# Shaping a nanobody against a Novosphingobium phage tail protein

The target is a phage tail protein from Novosphingobium, or possibly one domain of it.

Target sequence: MAFAGASGKAIYVSQNSPLPVTSNACPAIPLSGTTSANLIAGPYTPIIGRSAILTLSGDWSGMVQLSRSTDGGGTRQPITLGGAPWALFSTNCCESVWDESDAAARLYLEITLTSGTLTYRLSQ

The site spans strands carrying Ile40, Met63, Gln65, Glu110 and Thr112, along with loop residues such as Asn38, Arg76 and Pro78. The binder is a 114-residue nanobody, numbered sequentially rather than by an antibody convention.

Starting binder: QVQLVESGGGLVQAGGSLRLSCAASGSVPSNARRGWYRQAPGKQRELVAAITSFGIILYADSVKGRFTLSRDNAKNTVYLQMNSLKPEDTAVYYCNVLDLGDYWGQGTQVTVSS

The predicted pose of the binder on its target:
Amino acid sequence: MAFAGASGKAIYVSQNSPLPVTSNACPAIPLSGTTSANLIAGPYTPIIGRSAILTLSGDWSGMVQLSRSTDGGGTRQPITLGGAPWALFSTNCCESVWDESDAAARLYLEITLTSGTLTYRLSQ
Amino acid sequence: QVQLVESGGGLVQAGGSLRLSCAASGSVPSNARRGWYRQAPGKQRELVAAITSFGIILYADSVKGRFTLSRDNAKNTVYLQMNSLKPEDTAVYYCNVLDLGDYWGQGTQVTVSS
Repeated sequence: MAFAGASGKAIYVSQNSPLPVTSNACPAIPLSGTTSANLIAGPYTPIIGRSAILTLSGDWSGMVQLSRSTDGGGTRQPITLGGAPWALFSTNCCESVWDESDAAARLYLEITLTSGTLTYRLSQ
Repeated sequence: QVQLVESGGGLVQAGGSLRLSCAASGSVPSNARRGWYRQAPGKQRELVAAITSFGIILYADSVKGRFTLSRDNAKNTVYLQMNSLKPEDTAVYYCNVLDLGDYWGQGTQVTVSS
């Protein structure tokens, strides 16, 4: 499809002249580590619109809970789905755990261990 | 600054019960993670029980079914009910607030005689 002739040049949005679309040039730095002690790992700064993947590995007992803050970590809230606990793990996993929409949000892993050594990675 | 005071320890025969208390002074959020640790002579401090920010309670395998952790937010106090005590439970018991760094009480001695 084209616009009018000499007085109005046609400008197509097409495969040869697409709308500018850029991916985020800086991937989020993963939140990762290994611990045998209780730990609040974070902050993690999520990329908006992408799923965050949590990988837990190792020989451990305890609980890992994803939590969220919008005030720089002063208050953190456990993540829920429909009012029930969500992203709360007592075993190893590799799961999509959260899609963030708020640029002020920071994510944390609240790690409580009864025994063992946990290796964790939160990434996008 | 937070201070933690443990109480309720003592000498008890095997099979007996004790109830430990950990009162906190200062600002401790109601969803703060609270834990009980113990340390026997010559051993490293080990986690016995903890309550998560959701209020889920985790126990070490060695105490599951015998110990019960509870929290009274109005009194800013956590309790550890210890039943069916064994000599291997002999230790100094400490409480802490996991979310506020290394705030520890002075400990309360529990001694279980055979």

All structures and binding effects here are computed, and only experiments could confirm them. Each trial modifies the incumbent, the best design so far, and is compared with it.

## CDR2 and CDR1 against the strands

Q: True or false: S53K with L58Y weakens predicted binding.

A: True, it is predicted to weaken. In the binder's CDR2, Ser53 hydrogen-bonds to target Gln65 and Glu110, while Leu58 rests on target Gly62, Met63 and Thr112. The variant cannot be placed confidently. Either larger side chain may crowd the site, and both are dropped.

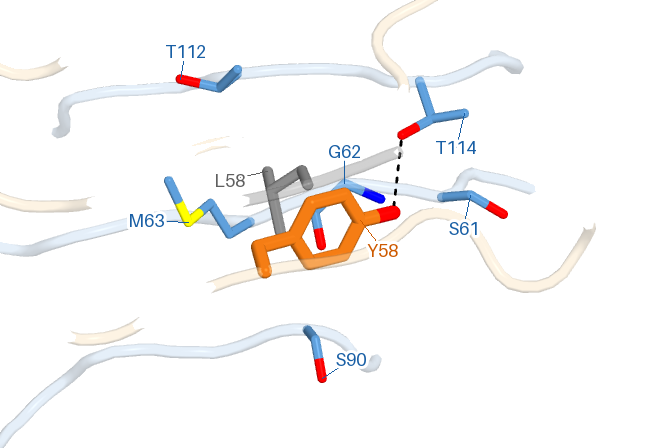
L58Y near target Gly62, Met63 and Thr112, with the old side chain gray, the new one orange and target residues blue. Each close-up shows one of several predicted models, with close polar atoms joined by dashes; the discussion ignores those that don't recur across predictions.

Q: If S53Y were made, would binding suffer?

A: Yes, it is expected to suffer. Again no reliable pose emerges. Tyrosine keeps a hydroxyl but holds it at the end of a bulky ring, probably too far out to serve target Gln65 and Glu110. Serine stays.

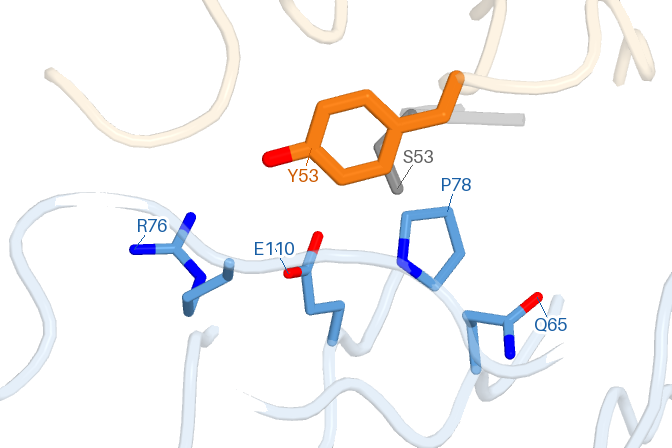
S53Y near target Gln65 and Glu110.

Q: True or false: the R33I variant would outperform the incumbent.

A: True, by a large predicted margin. Arg33, in binder CDR1, touches target Ile40 and hydrogen-bonds to Thr112 and the Ile111 backbone. Isoleucine keeps only the Ile40 contact. Meanwhile, binder Ile56 reaches target Met63, binder Leu98 reaches Leu39 and Ile40, and binder Asp99 leaves Ile40 and the like-charged Glu110. A compact nonpolar side chain may let the loops settle better. R33I is carried forward.

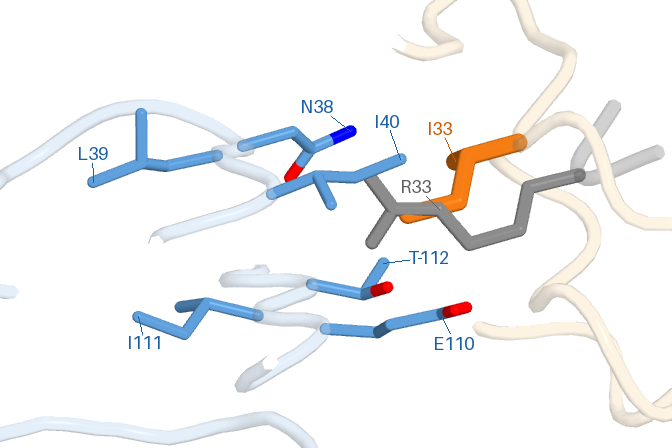
R33I near target Ile40, Ile111 and Thr112.

Q: Following S53T and F54W, how does the binder compare with the incumbent?

A: It binds worse in the model. Binder Thr53 preserves serine's hydrogen bond to target Glu110 and adds packing there. Next door, Trp54 keeps phenylalanine's contact with target Gln65 but trades Pro78 for Leu88. The larger ring may fit poorly, though the pairing leaves the cause open. Neither is kept.

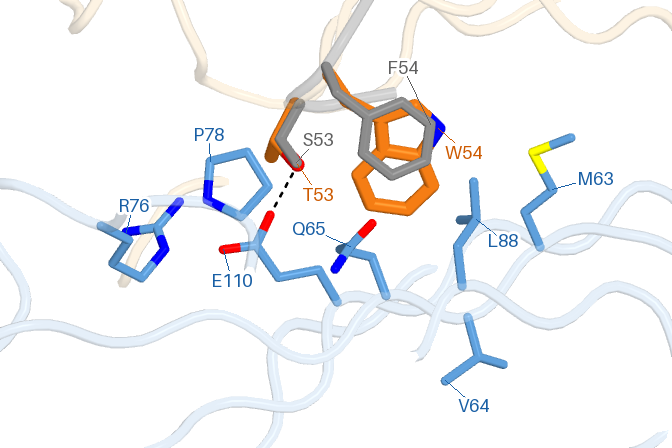
F54W and S53T near target Gln65, Pro78, Leu88 and Glu110.

Q: True or false: N31W with I33V makes for a weaker binder.

A: True, it is predicted to be far weaker. Binder Asn31 lies against target Arg76 and hydrogen-bonds to its backbone, while binder Ile33 touches Ile40. Enlarging one and trimming the other leaves no trustworthy pose, so their effects cannot be separated. Both are discarded.

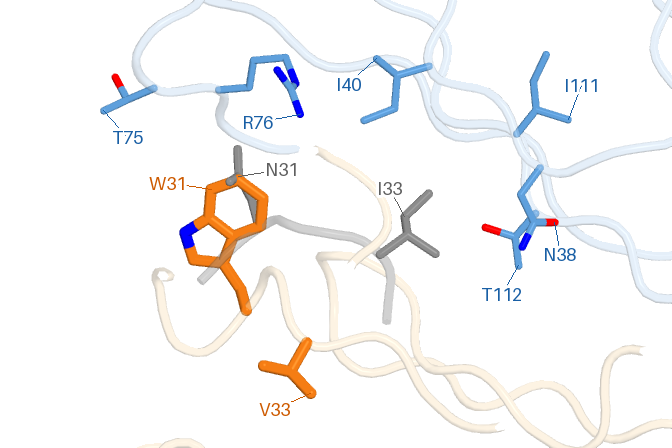
N31W and I33V near target Arg76 and Ile40.

## CDR3 and its surroundings

Q: If L100R were made, would binding suffer?

A: No, predicted binding holds about steady. Leu100, in binder CDR3, packs against target Gly73 and Tyr108, whereas arginine only grazes Gly73 and Gly74. The contacts do not explain why losing that packing costs so little. Leucine remains.

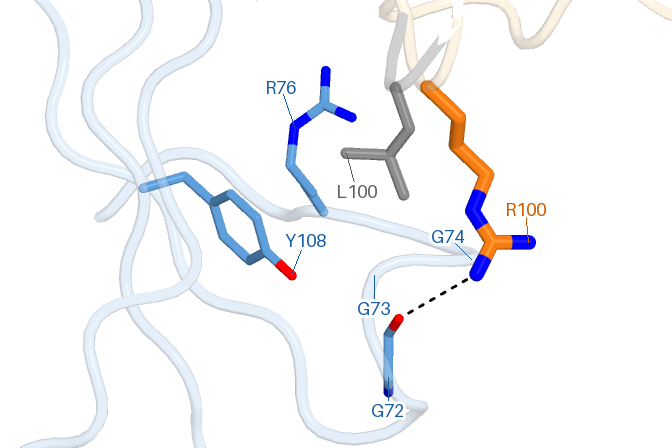
L100R near target Gly73, Gly74 and Tyr108.

Q: True or false: the variant with A32S and L100F would outperform the incumbent.

A: True, it is predicted to outperform it. Binder position 32 has no lasting target contact with either residue. Phe100 retains target Gly73 and Tyr108 and adds Ile40, which binder Leu98 releases. Binder Phe54 also gains target Ser67, Arg76 and Gln77. A broad ring plausibly covers this patch better than leucine, but Ser32 could contribute through loop shape. Both enter the incumbent.

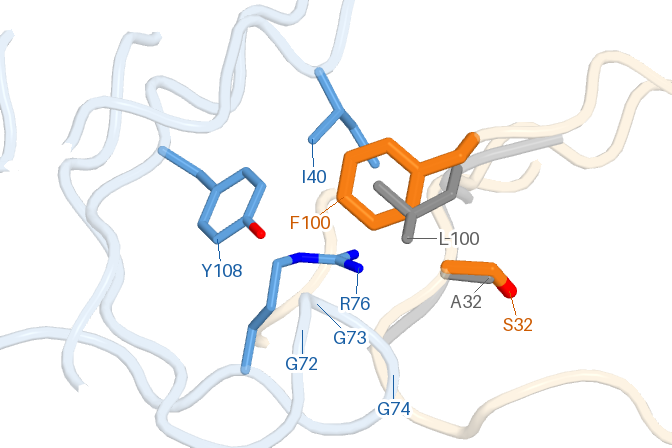
L100F and A32S near target Ile40, Gly73 and Tyr108.

Q: Following D102S, how does the binder compare with the incumbent?

A: Its modelled binding is comparable. Neither aspartate nor serine at this CDR3 position holds a contact with the target, so the charge appears to matter little. Asp102 stays.

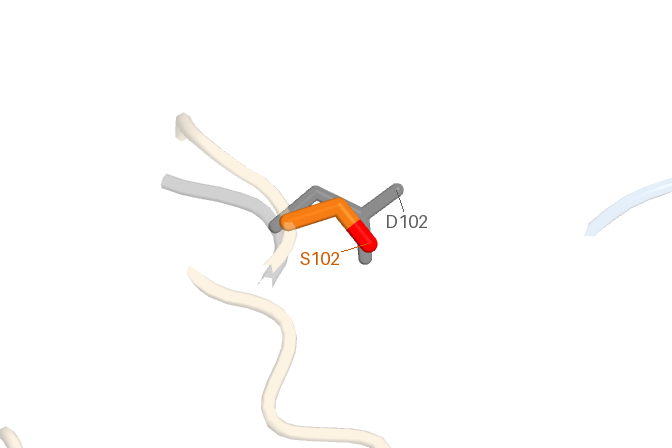
D102S, with no target residue close enough to draw.

## Packing in CDR2 and CDR3

Q: True or false: I56M weakens the binder.

A: False; predicted binding barely shifts. Methionine at this CDR2 position lies on target Met63 and Leu88 just as isoleucine does, suggesting that either nonpolar shape serves. A salt bridge appears between binder Asp99 and target Arg76 without evident benefit. Ile56 is retained.

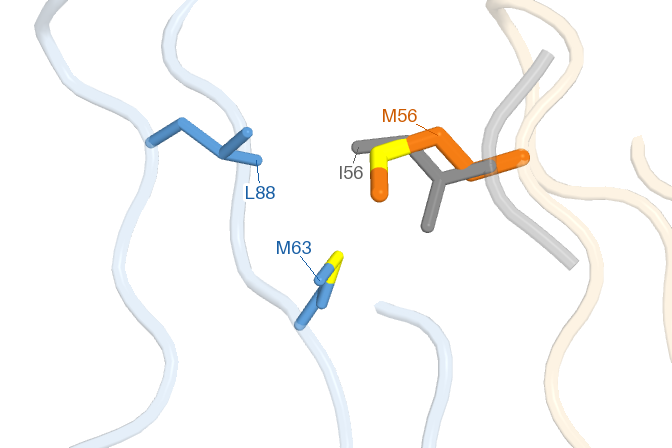
I56M near target Met63 and Leu88.

Q: If F100E were made, would binding suffer?

A: Yes, the model says it would. Binder Phe100 covers target Ile40, Gly73 and Tyr108, while glutamate finds no steady partner. A carboxylate is costly to strip of water and probably suits this largely nonpolar patch poorly. Phenylalanine stays.

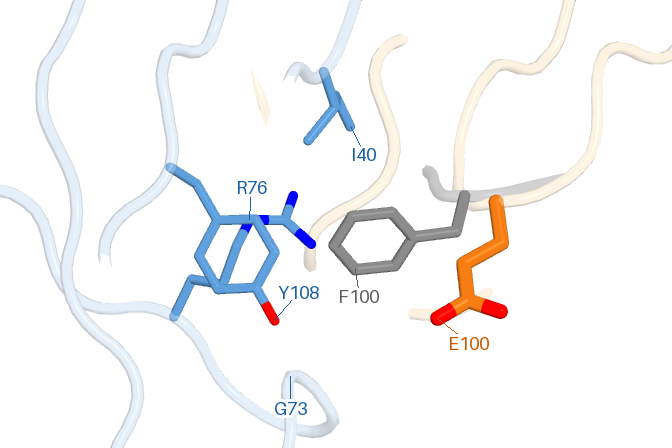
F100E near target Ile40, Gly73 and Tyr108.

Q: True or false: the L58S variant would outperform the incumbent.

A: False, it is predicted to underperform badly. Binder Leu58 spans target Gly62, Met63, Thr112 and Thr114, and with serine the complex has no dependable pose. A small polar residue presumably leaves this stretch of strands uncovered. Leucine is kept.

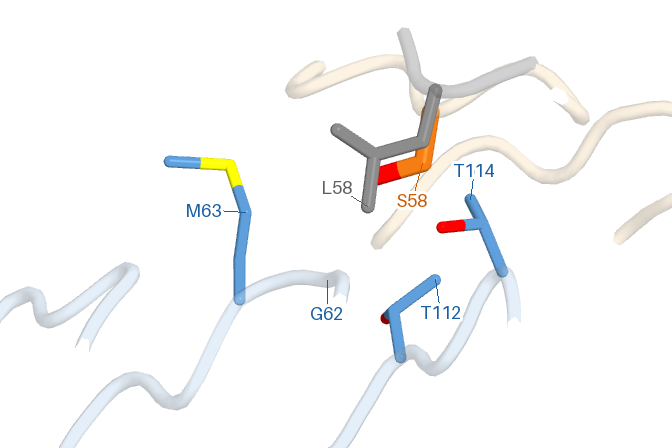
L58S near target Gly62, Met63, Thr112 and Thr114.

Q: Following F54Y, how does the binder compare with the incumbent?

A: It is computed to bind worse. Binder Phe54 nestles among target Gln65, Ser67, Arg76, Gln77, Pro78 and Glu110. Tyrosine keeps only Gln65 and Pro78. Its hydroxyl may lack room and displace the ring, which would also fit the lost Pro78 contact with tryptophan. Phe54 remains.

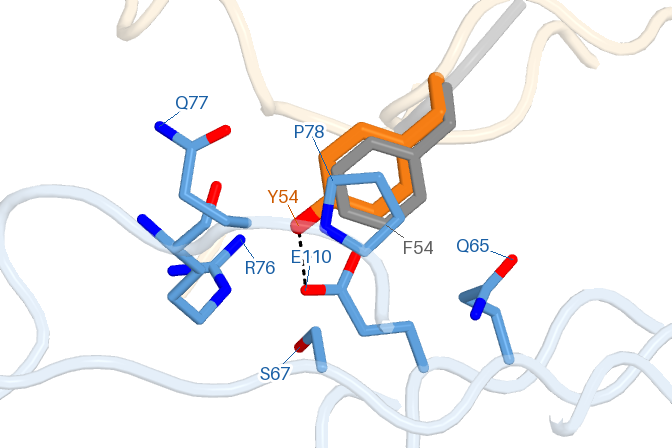
F54Y near target Gln65, Ser67, Arg76 and Pro78.

Q: True or false: G101N makes the binder weaker.

A: False, it is predicted to become far stronger. Neither residue at binder position 101 steadily touches the target, and binder Ile56 even loses target Met63, so the contacts do not explain the gain. Replacing flexible glycine might steady CDR3 beside Phe100, but that is conjecture. G101N is carried forward.

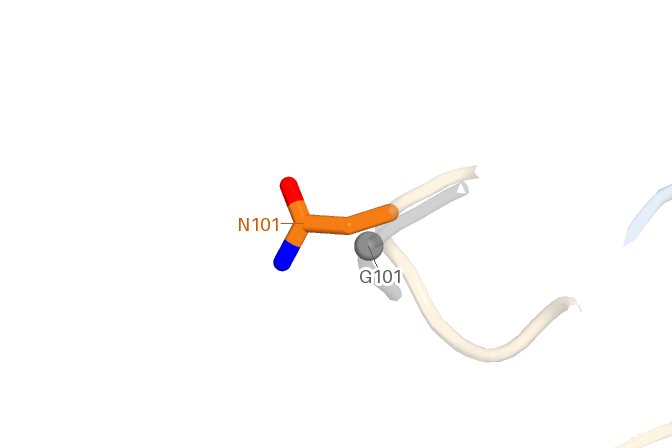
G101N, with no target residue close enough to draw.

## Around target Ile40, Arg76 and Glu110

Q: If I33N and F100I were made together, would binding suffer?

A: Yes, predicted binding suffers greatly. Binder Ile33 lightly brushes target Asn38, Leu39, Ile40, Ile111 and Thr112; asparagine instead hydrogen-bonds to Thr112. At binder position 100, isoleucine keeps Tyr108 but gives up Ile40, Gly73 and Arg76. Binder Asn31 loses packing and a backbone hydrogen bond with Arg76, while Phe54 shifts from target Ser67 toward Thr80, Pro85 and Leu88. The binder seems to sit differently, and either replacement could be responsible. Neither is adopted.

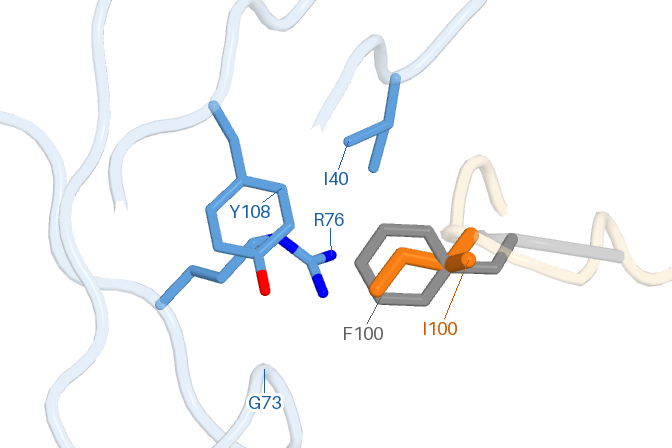
F100I near target Ile40, Gly73, Arg76 and Tyr108.

Q: True or false: the variant with S53V and Y59R would outperform the incumbent.

A: False, it is expected to underperform. Binder Val53 touches target Glu110 but lacks serine's hydroxyl to bond with it. Binder position 59 only skims target Thr114 with either residue. Binder Ile33 gains target Asn38 and Ile56 regains Met63, apparently not enough to compensate. The lost hydrogen bond is a plausible cause, though it is not isolated. Both replacements are dropped.

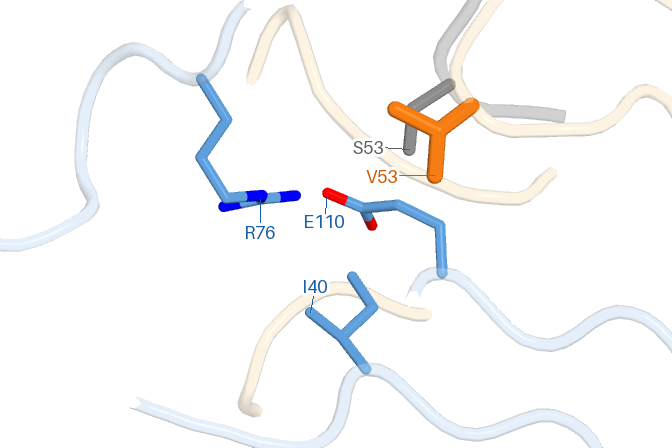
S53V near target Glu110 and Arg76.

Q: Following I33N alone, how does the binder compare with the incumbent?

A: It binds far worse in the model, so this replacement is harmful even without F100I. Asparagine exchanges isoleucine's light contacts around target Ile40 for faint ones with Glu110 and Thr112. Binder Leu98 picks up Ile40, but binder Asn31 loses its hydrogen bonds and packing with target Arg76. Ile33 may therefore help position CDR1, a job the polar arginine and asparagine seem to do less well. Isoleucine stays.

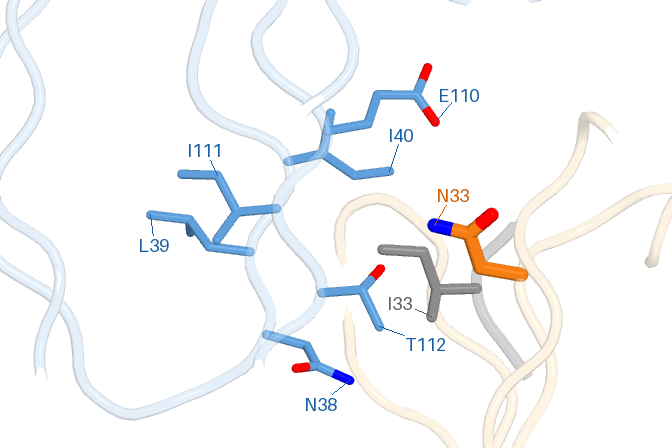
I33N near target Ile40, Glu110 and Thr112.

Q: True or false: L98V weakens the binder.

A: False; computed binding hardly changes. Valine in binder CDR3 meets target Asn38 and Leu39 as leucine does, so the extra length seems dispensable. Elsewhere, binder Ile33 settles on target Asn38, Ser53 adds packing on Glu110, and Ile56 trades Leu88 for Met63. The incumbent keeps Leu98.

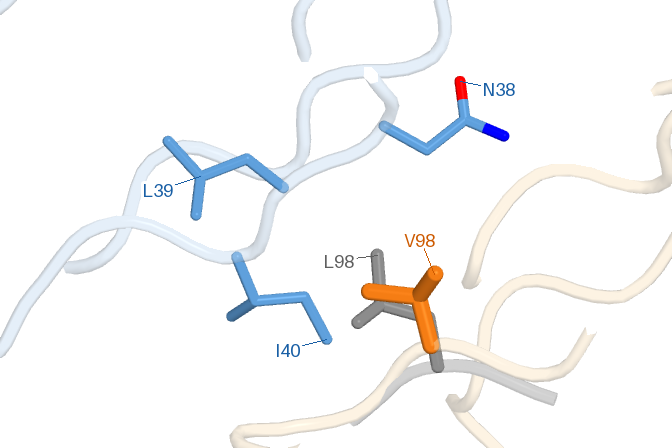
L98V near target Asn38 and Leu39.

Q: If N31W were made alone, would binding suffer?

A: Yes, the predicted loss is large. Binder Trp31 lies against target Thr75 and Arg76 and keeps the hydrogen bond from its own backbone to Arg76. However, asparagine's side-chain bond to the Arg76 backbone is gone. Bulk apparently cannot substitute for that small, well-placed amide, which may also account for the earlier result with I33V. Asn31 stays.

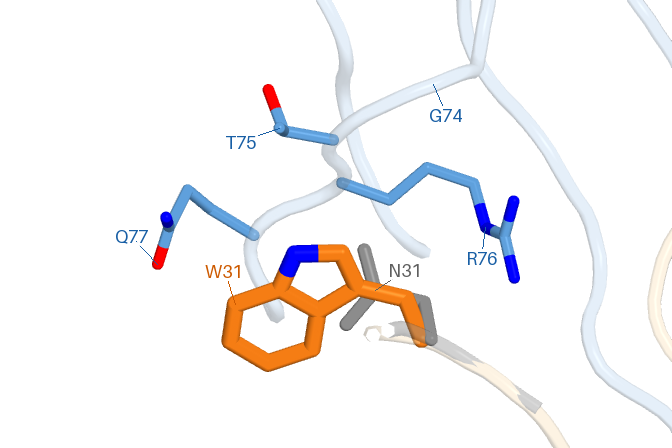
N31W near target Thr75 and Arg76.

## What this target wants

The best design carries A32S, R33I, L100F and G101N. It is predicted to bind far better than the start, and its interface is modelled with confidence.

Final binder: QVQLVESGGGLVQAGGSLRLSCAASGSVPSNSIRGWYRQAPGKQRELVAAITSFGIILYADSVKGRFTLSRDNAKNTVYLQMNSLKPEDTAVYYCNVLDFNDYWGQGTQVTVSS

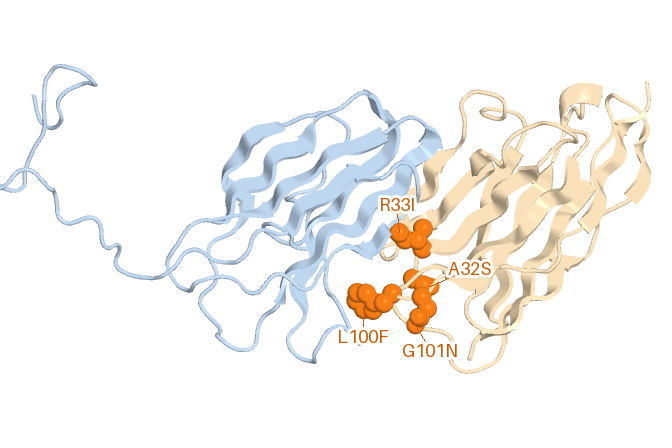
The whole final complex, with the target pale blue, the binder pale orange and side chains that differ from the start as orange spheres.

In CDR1, the predictions favor Asn31 bonding to target Arg76, and isoleucine at 33, near target Ile40. In CDR2, they favor a small hydroxyl at 53 for target Glu110, phenylalanine at 54 between Gln65 and the Arg76 loop, and leucine at 58 across Met63 and Thr112. In CDR3, they favor Phe100 over target Ile40 and Tyr108, introduced together with Ser32, and Asn101, whose benefit appears indirect.

Binder framework residues Tyr37 and Leu47 contact target Asn38 and Thr114, and binder Thr52 meets Thr112, but none has been varied. Positions 56 and 98 tolerate the similar nonpolar residues tried, and 102 tolerates losing its charge.

The predictions argue against tryptophan at binder position 31, asparagine at 33, tyrosine at 53 or 54, serine at 58 and glutamate at 100. Overall, they favor snug nonpolar packing supported by small, precisely placed hydrogen-bonding groups.